# Side-chain swaps in a minibinder against a bacteriocin immunity protein

The target is a bacteriocin immunity protein from Pediococcus stilesii, and the binder is a 69-residue minibinder.

Target sequence: MSIKQYHEREQQLLQTINTILTKNISADERAILKNAQEELMRSVYFPSVTGELQGALTPLAVGGHLSKDVADLYTLLLNPQLMNHHLGEGIIMSWGNLFK

Starting binder sequence: SPAWIDSLAERLRKVLRKRGLEDYEKEIVRRFVKKAEKVSREQAENAINILERVEDPFQILKFLRAFLQ

Modelled complex:
């Protein structure tokens, strides 16, 4: 993904986060999204922001504690359109490596 | 196993087959059934709901690793 494509996705993610932050979400969800919002506003490297955001939301997702709007965001983070189309070149991982 | 677990397990098989992960199916489904017996129906169903919306096989396996721990 080029630097121009990261900028466009950066703005899209920031707008989505800003919208979700206006809604009634849990304190845990709010803290996670506020951190990502602040990092995006400070131009932190975009793949680091999305990776950290996905990582922070995963425990809530597996625990069933995501609100609808945050679950929709989480699903976007898990799909290639946000997470980088390059995964097709190296998508095969050893199943054992994922469980170590 | 309860019928609702069997139903969720079948949905999981469909996700794995759709995304080219058939080689992992037996082990993943076995572990899913064991995990589903230890969590609520709602938590297990939510996990399957998420997986059905994911297109990237790497992200499917990564989420499953987190859920099945």
């Amino acid at each position: 993904m080029s630097i121009k494509q990261y900028h466009e996705r950066e703005q899209q993610l920031l707008q989505t986060i800003n919208t979700i932050l206006t809604k009634n979400i849990s304190a845990d969800e709010r803290a996670i999204l506020k951190n990502a919002q602040e990092e995006l506003m400070r131009s932190v490297y975009f793949p680091s922001v999305t990776g950290e955001l996905q990582g922070a939301l995963t425990p809530l997702a597996v625990g069933g504690h995501l609100s609808k709007d945050v679950a929709d965001l989480y699903t976007l983070l898990l799909n290639p359109q946000l997470m980088n189309h390059h995964l097709g070149e190296g998508i095969i991982m050893s199943w054992g490596n994922l469980f170590k | 196993s309860p019928a609702w677990i069997d139903s969720l397990a079948e949905r999981l098989r469909k996700v794995l087959r759709k995304r080219g992960l058939e080689d992992y199916e037996k082990e993943i489904v076995r572990r899913f059934v064991k995990k589903a017996e230890k969590v609520s129906r709602e938590q297990a169903e939510n996990a399957i709901n998420i997986l059905e919306r994911v297109e990237d096989p790497f992200q499917i396996l990564k989420f499953l690793r987190a859920f099945l721990q």

Nothing here was tested at the bench: the structures are computed, and every effect on binding is a model's prediction.

## 1. L68F

The first design carried the swap L68F, near the end of the binder's helix 4. In the starting binder, which served as the parent, L68 made no steady contact with the target. The swap kept the position hydrophobic but replaced a branched aliphatic side chain with a larger aromatic ring.

Predicted affinity was essentially unchanged, and the parent was kept. F68 also failed to establish a steady contact with the target. The added ring probably counted for little because it found no lasting partner there.

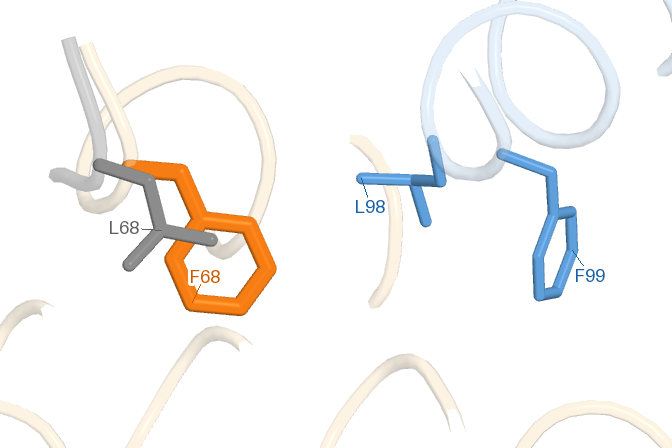
Close-up of L68F, with the old side chain gray, the new one orange, and target residues L98 and F99 blue. The close-ups each come from a single predicted structure, whose polar contacts are dashed; only those that persist from model to model count as bonds in the text.

## 2. E27Y

The next design changed E27, in the binder's helix 2, to tyrosine. E27 had no steady contact with the target in the parent. The swap removed a negative charge and introduced a large aromatic side chain with a polar hydroxyl.

This design is expected to be a weaker binder, by a plain margin, so E27 stayed in the parent. Y27 did reach the target, where it packed against F99. That new aromatic contact does not explain the result; the model evidently counted a cost that the contacts do not show.

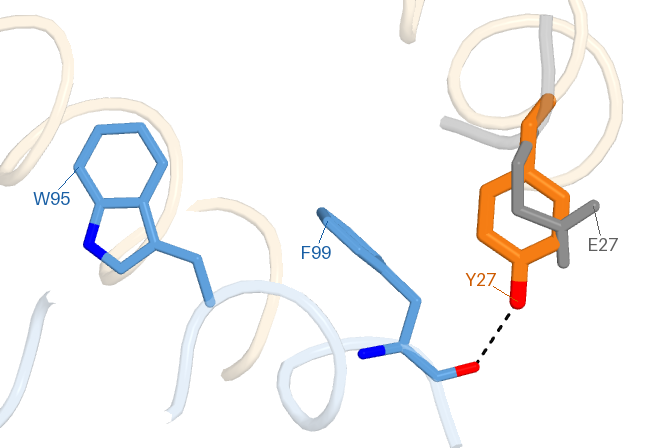
Close-up of E27Y, with target residues W95 and F99 drawn.

## 3. I28M

Here I28, the neighboring residue in helix 2, became methionine. In the parent, I28 packed against the target's W95. Both side chains are hydrophobic, but methionine is unbranched and more flexible than isoleucine.

Predicted binding was plainly stronger, and I28M was carried forward into the new parent. The gain did not come from a better local contact: M28 had no steady target contact, the binder shifted its pose, and L61 in helix 4 also lost its packing against W95. A flexible side chain may have made it easier for the binder to settle into the shifted pose, though the contacts alone do not establish this.

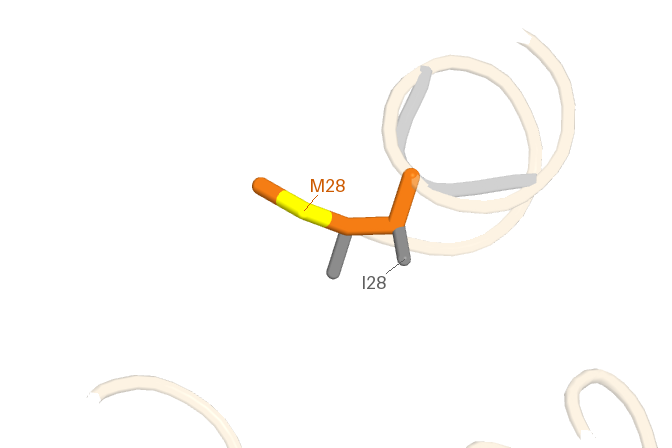
Close-up of I28M, with the old binder laid onto the new pose and no target residue close enough to be drawn.

## 4. Q59R

This design replaced Q59, in helix 4, with arginine. In the parent, Q59 formed a hydrogen bond to the target's Q54 and packed against the target's L78. The swap exchanged a neutral polar side chain for a longer, positively charged one.

Predicted affinity fell by a large amount, and Q59 was retained. The model could not settle on a reliable placement for the complex, so no contacts can be assigned to R59 with confidence. The added length and charge may be hard to accommodate beside a hydrophobic residue such as L78.

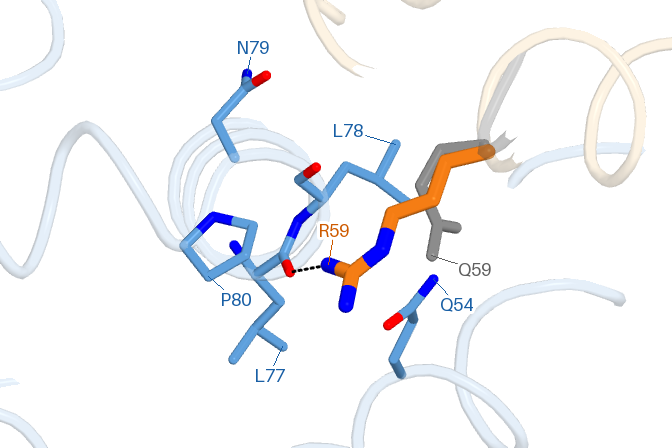
Close-up of Q59R, with target residues Q54, L77, L78, N79 and P80 drawn.

## 5. Q43F

At position 43, in helix 3, glutamine was changed to phenylalanine. The side chain of Q43 had formed a hydrogen bond to the backbone of the target's V62, and it also packed against G63. The swap put a bulky, nonpolar ring in place of a polar amide.

The design is expected to be a much weaker binder, and the parent did not change. Its predicted complex was too uncertain for any contact of F43 to be trusted. A likely reason is that phenylalanine's side chain cannot form the hydrogen bond that glutamine made to V62.

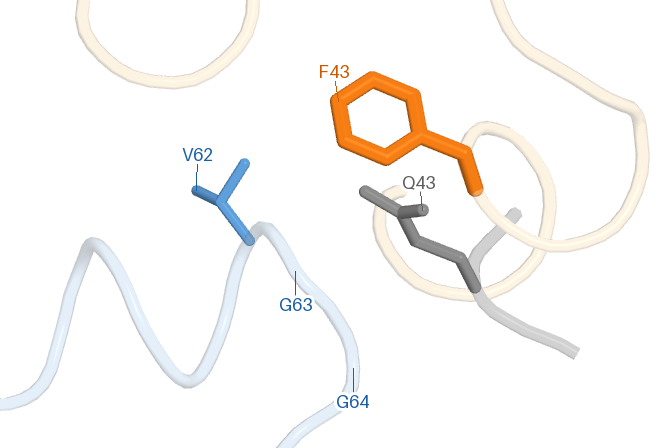
Close-up of Q43F, with target residues V62, G63 and G64 drawn.

## 6. F63Y

The swap in this design was F63Y, in helix 4. F63 packed against three target residues in the parent: A61, V62 and Y74. Tyrosine keeps the aromatic ring and adds one polar hydroxyl group.

Predicted binding was far weaker, so F63 remained. The model gave no dependable arrangement of the complex, leaving the new contacts unknown. The added hydroxyl may be poorly suited to a spot where the parent's ring made mainly hydrophobic contacts.

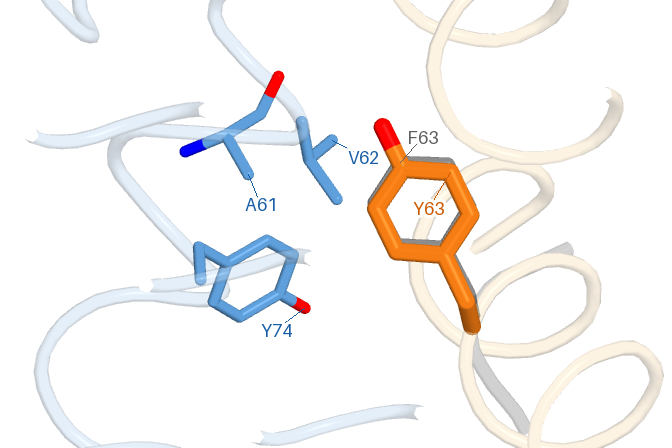
Close-up of F63Y, with target residues A61, V62 and Y74 drawn.

## 7. Y24K

This design changed Y24, in helix 2, to lysine. Y24 made no steady contact with the target in the parent. The swap traded a large aromatic side chain for a flexible one with a positive charge.

Predicted affinity rose plainly, and Y24K joined I28M in the new parent. K24 made no steady target contact either, so the interface contacts at this position do not account for the gain. Away from the target, a charged side chain may simply be more at ease in water than an aromatic one.

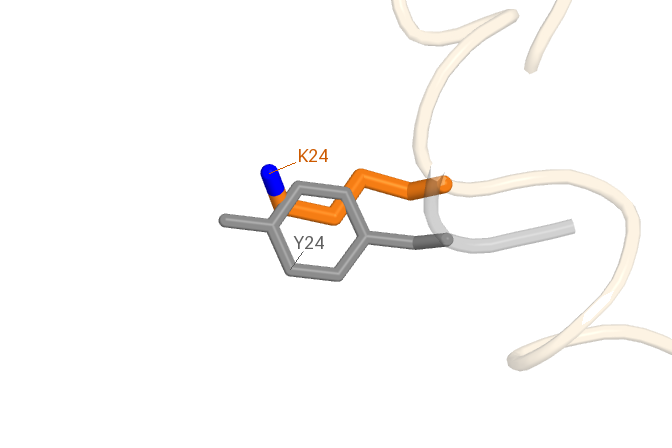
Close-up of Y24K, with no target residue close enough to be drawn.

## 8. Q43E

Position 43 was changed again, this time to glutamate. As before, the parent's Q43 used its side chain to hydrogen-bond to the backbone of the target's V62 and packed against G63. Glutamate is close to glutamine in size and shape but carries a negative charge.

The result was a much weaker predicted binder, and glutamine stayed in place. E43 still packed against G63, but the hydrogen bond to V62 was gone. Since size barely changed, the lost bond and the added charge are the likeliest sources of the penalty.

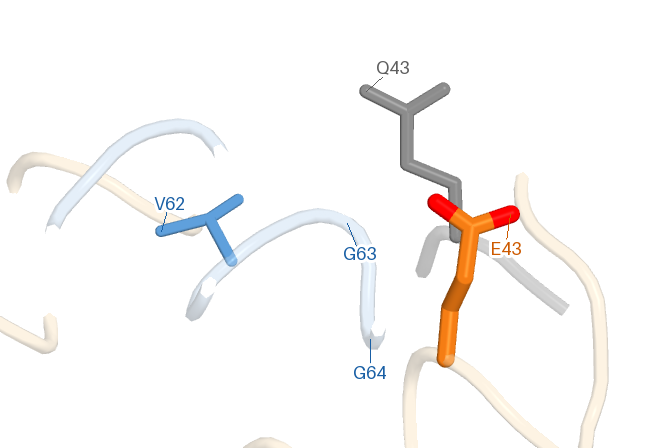
Close-up of Q43E, with target residues V62, G63 and G64 drawn.

## 9. D56Y

In this design D56, in the loop before helix 4, became tyrosine. D56 packed against the target's P80 in the parent. The swap removed a negative charge and added a much larger aromatic side chain.

The model expects plainly weaker binding, and D56 was kept. Y56 held the contact with P80 and added both packing and a hydrogen bond to the target's Q81. The local contacts therefore grew while predicted binding fell, and they offer no explanation for the loss.

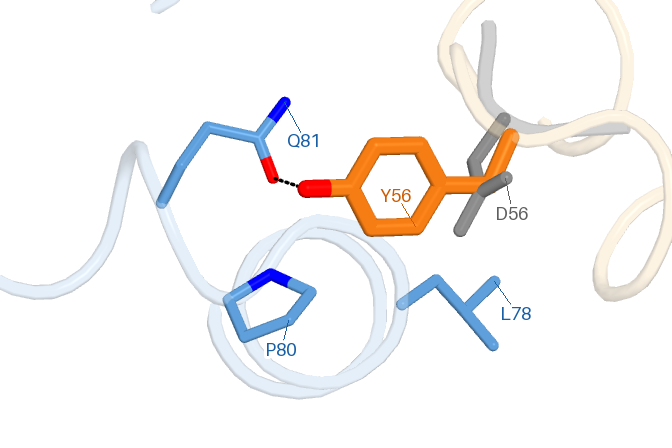
Close-up of D56Y, with target residues L78, P80 and Q81 drawn.

## 10. I50W

The swap here was I50W, in helix 3. I50 packed against the target's A61 and Y74 in the parent. Tryptophan is also largely hydrophobic, but it is much bulkier and its ring carries a polar N-H group.

Predicted affinity dropped sharply, so the parent kept I50. W50 itself gained contacts: it packed against A61, L66, Y74 and L78, and hydrogen-bonded to the backbone of A61. The binder's pose shifted, however. N46 gained packing and a hydrogen bond to the backbone of V62, and K62 gained a hydrogen bond to Q54, while Q43 lost its contacts with V62 and G63, and R53 lost its salt bridge with D72. Tryptophan's bulk probably forced the shift, at the expense of contacts the parent already had.

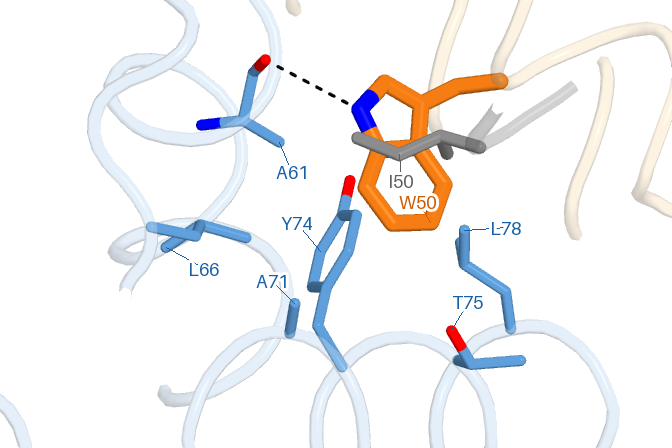
Close-up of I50W, with target residues A61, L66, A71, Y74, T75 and L78 drawn.

## 11. Q59K

Helix 4 was altered at position 59 once more, with lysine replacing glutamine. The parent's Q59 hydrogen-bonded to the target's Q54 and packed against L78. Lysine brings a positive charge on a long, flexible chain.

This design is expected to bind much more weakly, and Q59 was carried on. K59 preserved the hydrogen bond to Q54 but no longer packed against L78. Holding on to the polar contact was evidently not enough, and a positive charge may be unwelcome near L78.

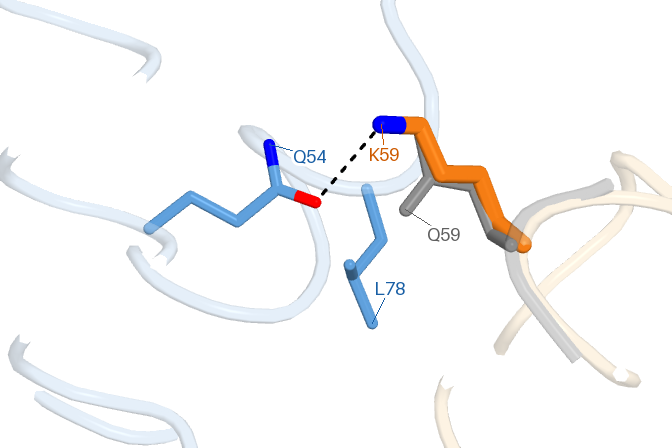
Close-up of Q59K, with target residues Q54 and L78 drawn.

## 12. R53A

R53, near the end of helix 3, was cut back to alanine. In the parent, R53 formed a salt bridge with the target's D72 and packed against T75. Alanine has no charge and only a very small side chain.

Predicted binding was plainly weaker, and R53 stayed. What remained at A53 was a hydrogen bond from its backbone to the target's N79, a contact that does not rely on the side chain. Loss of the positive charge opposite D72 probably accounts for at least part of the decline.

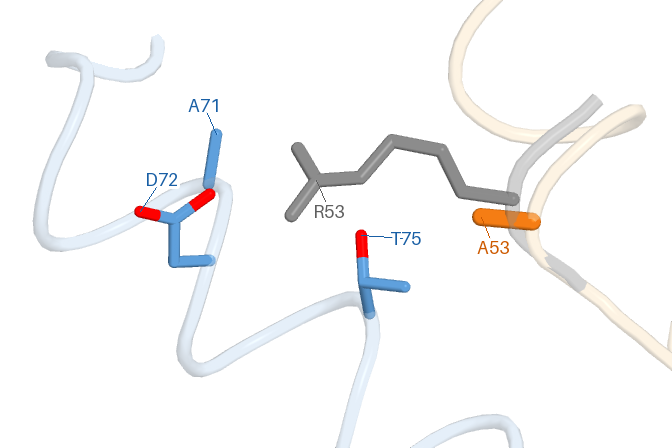
Close-up of R53A, with target residues A71, D72 and T75 drawn.

## 13. N46S

This design replaced N46, in helix 3, with serine. N46 used its side chain to hydrogen-bond to the backbone of the target's A61, and it packed against G64. Serine is also polar but smaller.

The swap is expected to make a plainly stronger binder, and N46S was added to the parent alongside I28M and Y24K. The local contacts became thinner, with S46 only grazing A61 and G64. They do not explain the improvement; one possibility is that a smaller polar side chain is easier to fit close to the target.

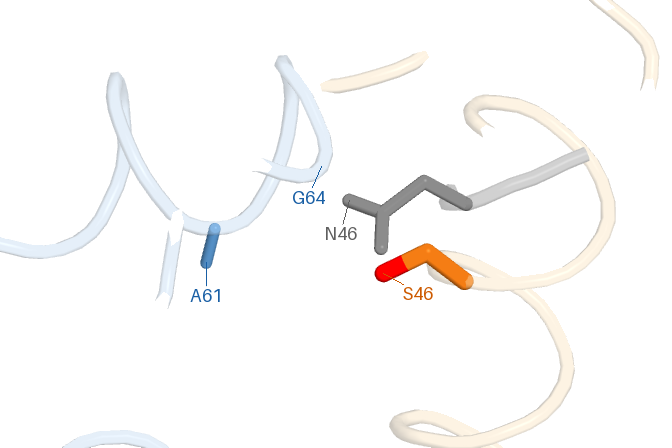
Close-up of N46S, with target residues A61 and G64 drawn.

## 14. Q43L

Leucine was placed at position 43 in this design. In the parent, Q43 still hydrogen-bonded to the backbone of V62 through its side chain and packed against G63. Leucine is nonpolar and uncharged, and less bulky than phenylalanine.

Predicted affinity fell heavily, leaving Q43 in the parent. L43 packed against G63 but made no hydrogen bond to V62. That bond was also missing with the charged glutamate, so its loss is a reasonable common thread.

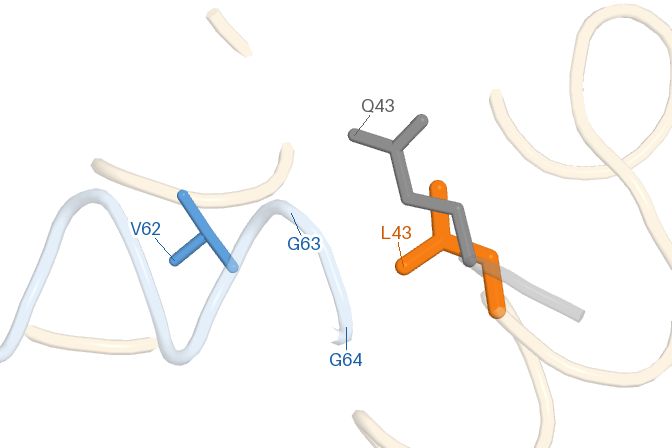
Close-up of Q43L, with target residues V62, G63 and G64 drawn.

## 15. K62N

The next design swapped K62, in helix 4, for asparagine. K62 made only a marginal contact with the target's Q54 in the parent. Asparagine is shorter and has no charge.

The model saw practically no difference in binding, and K62 was kept. N62 had no steady contact with the target. Little was at stake in a contact so slight, which probably explains the flat result.

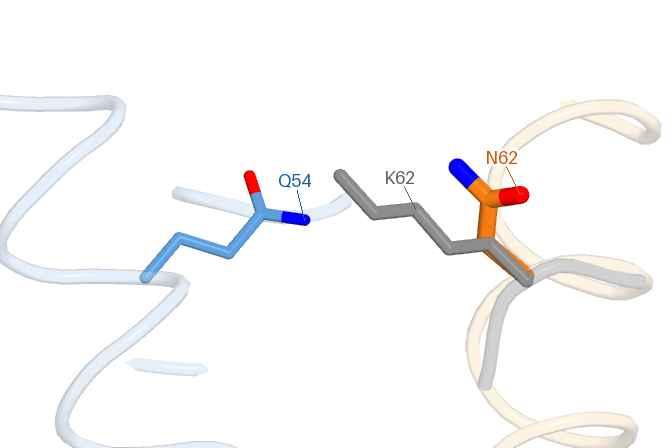
Close-up of K62N, with target residue Q54 drawn.

## 16. F63Y

F63Y was tried again, now in a parent that also contained Y24K and N46S. F63 still packed against the target's A61, V62 and Y74. The chemical change was the same: one hydroxyl added to the aromatic ring.

Again the design is expected to be a much weaker binder, and F63 was retained. This time the contacts could be read: Y63 packed against the same three residues and gained a hydrogen bond to the backbone of A61. The visible contacts do not account for the loss, although a cost for bringing a polar hydroxyl into this mostly hydrophobic spot would fit both attempts.

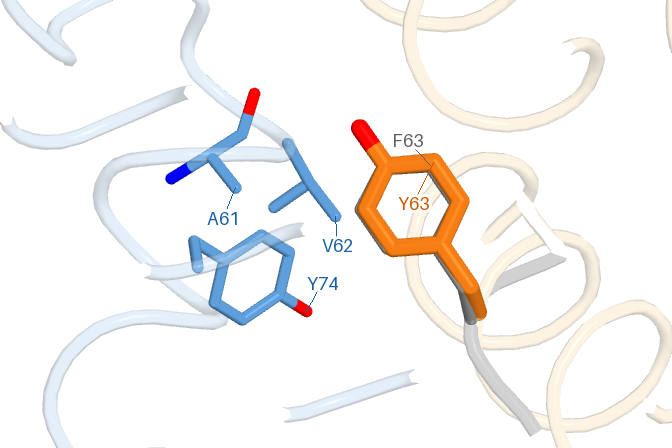
Close-up of F63Y in the later parent, with target residues A61, V62 and Y74 drawn.

## 17. R53F

Position 53 was given a phenylalanine. The parent's R53 formed a salt bridge with D72, packed against T75 and F99, and hydrogen-bonded through its backbone to N79, all on the target. The swap replaced a long charged side chain with a hydrophobic ring.

Predicted binding was plainly weaker, so arginine stayed. F53 kept the backbone hydrogen bond to N79 and the packing against F99, but lost the salt bridge and the contact with T75. As with alanine, the missing charge opposite D72 is the likely weakness.

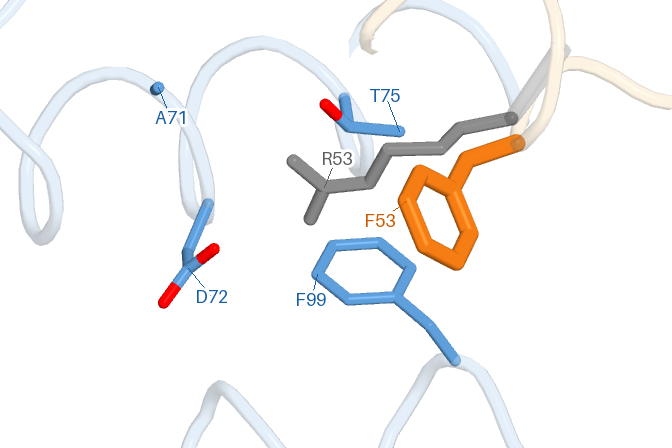
Close-up of R53F, with target residues A71, D72, T75 and F99 drawn.

## 18. Q59I

This design put isoleucine at position 59. Q59 hydrogen-bonded to the target's Q54 and packed against L78 in the parent. Isoleucine is hydrophobic and cannot hydrogen-bond through its side chain.

The design is expected to be a weaker binder by a plain margin, and the parent stood. I59 kept its packing against L78 and lost the bond to Q54. That lost bond probably explains the decline, which was smaller than the one predicted for either positively charged replacement.

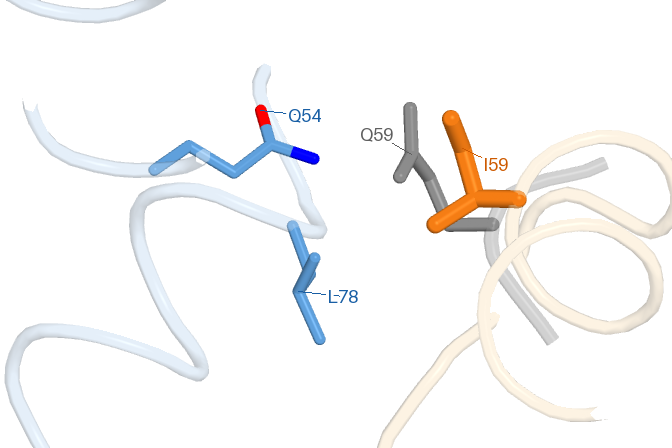
Close-up of Q59I, with target residues Q54 and L78 drawn.

## Final design and what this target wants

The best design combined I28M, Y24K and N46S, and its predicted binding was far stronger than that of the starting binder.

Final binder sequence: SPAWIDSLAERLRKVLRKRGLEDKEKEMVRRFVKKAEKVSREQAESAINILERVEDPFQILKFLRAFLQ

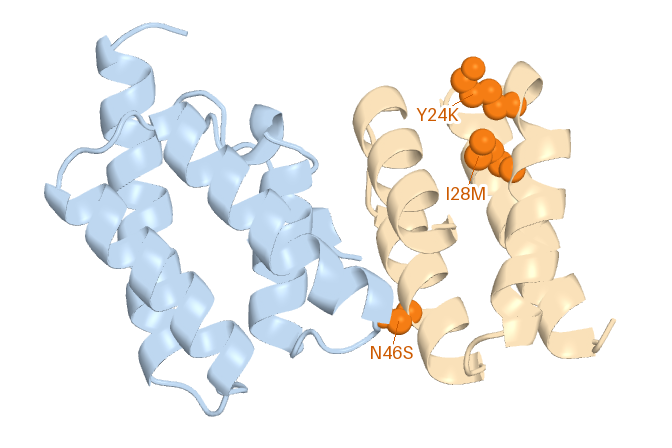
The whole final complex, with the target pale blue, the binder pale orange, and the side chains that differ from the start shown as orange spheres.

The predictions favor a binder that presents a mixed surface to this target, with hydrophobic side chains at its center and a few well-placed polar ones around them. F63 and I50 supply the hydrophobic part against A61, V62 and Y74. At 63 a plain phenyl ring is favored, since tyrosine was predicted to be much weaker in two different parents. At 50 a medium-sized aliphatic side chain is favored over tryptophan, whose bulk came with a shifted pose.

Position 43 wants glutamine, whose side chain reaches the backbone of V62; phenylalanine, glutamate and leucine all brought large predicted losses. Position 59 wants a neutral side chain that can both hydrogen-bond to Q54 and pack against L78. Isoleucine and lysine each kept only one of those contacts, and both positively charged options did worse than isoleucine. Position 53 favors arginine, facing D72, over alanine or phenylalanine.

Positions with few direct contacts still mattered. Lysine at 24, methionine at 28 and serine at 46 each improved the prediction when introduced alone, though none did so by adding a visible contact. Serine's success at 46 suggests that a smaller polar residue can serve better there than one with more contacts. Swaps at 62 and 68 made almost no difference.

The main things to avoid are a positive charge at 59, loss of the side-chain hydrogen bond at 43, extra polarity at 63 and excess bulk at 50. Tyrosine at 27 or 56 is also disfavored, even though it gained contacts at both positions. On this target, then, a longer list of contacts was not a reliable sign of stronger predicted binding.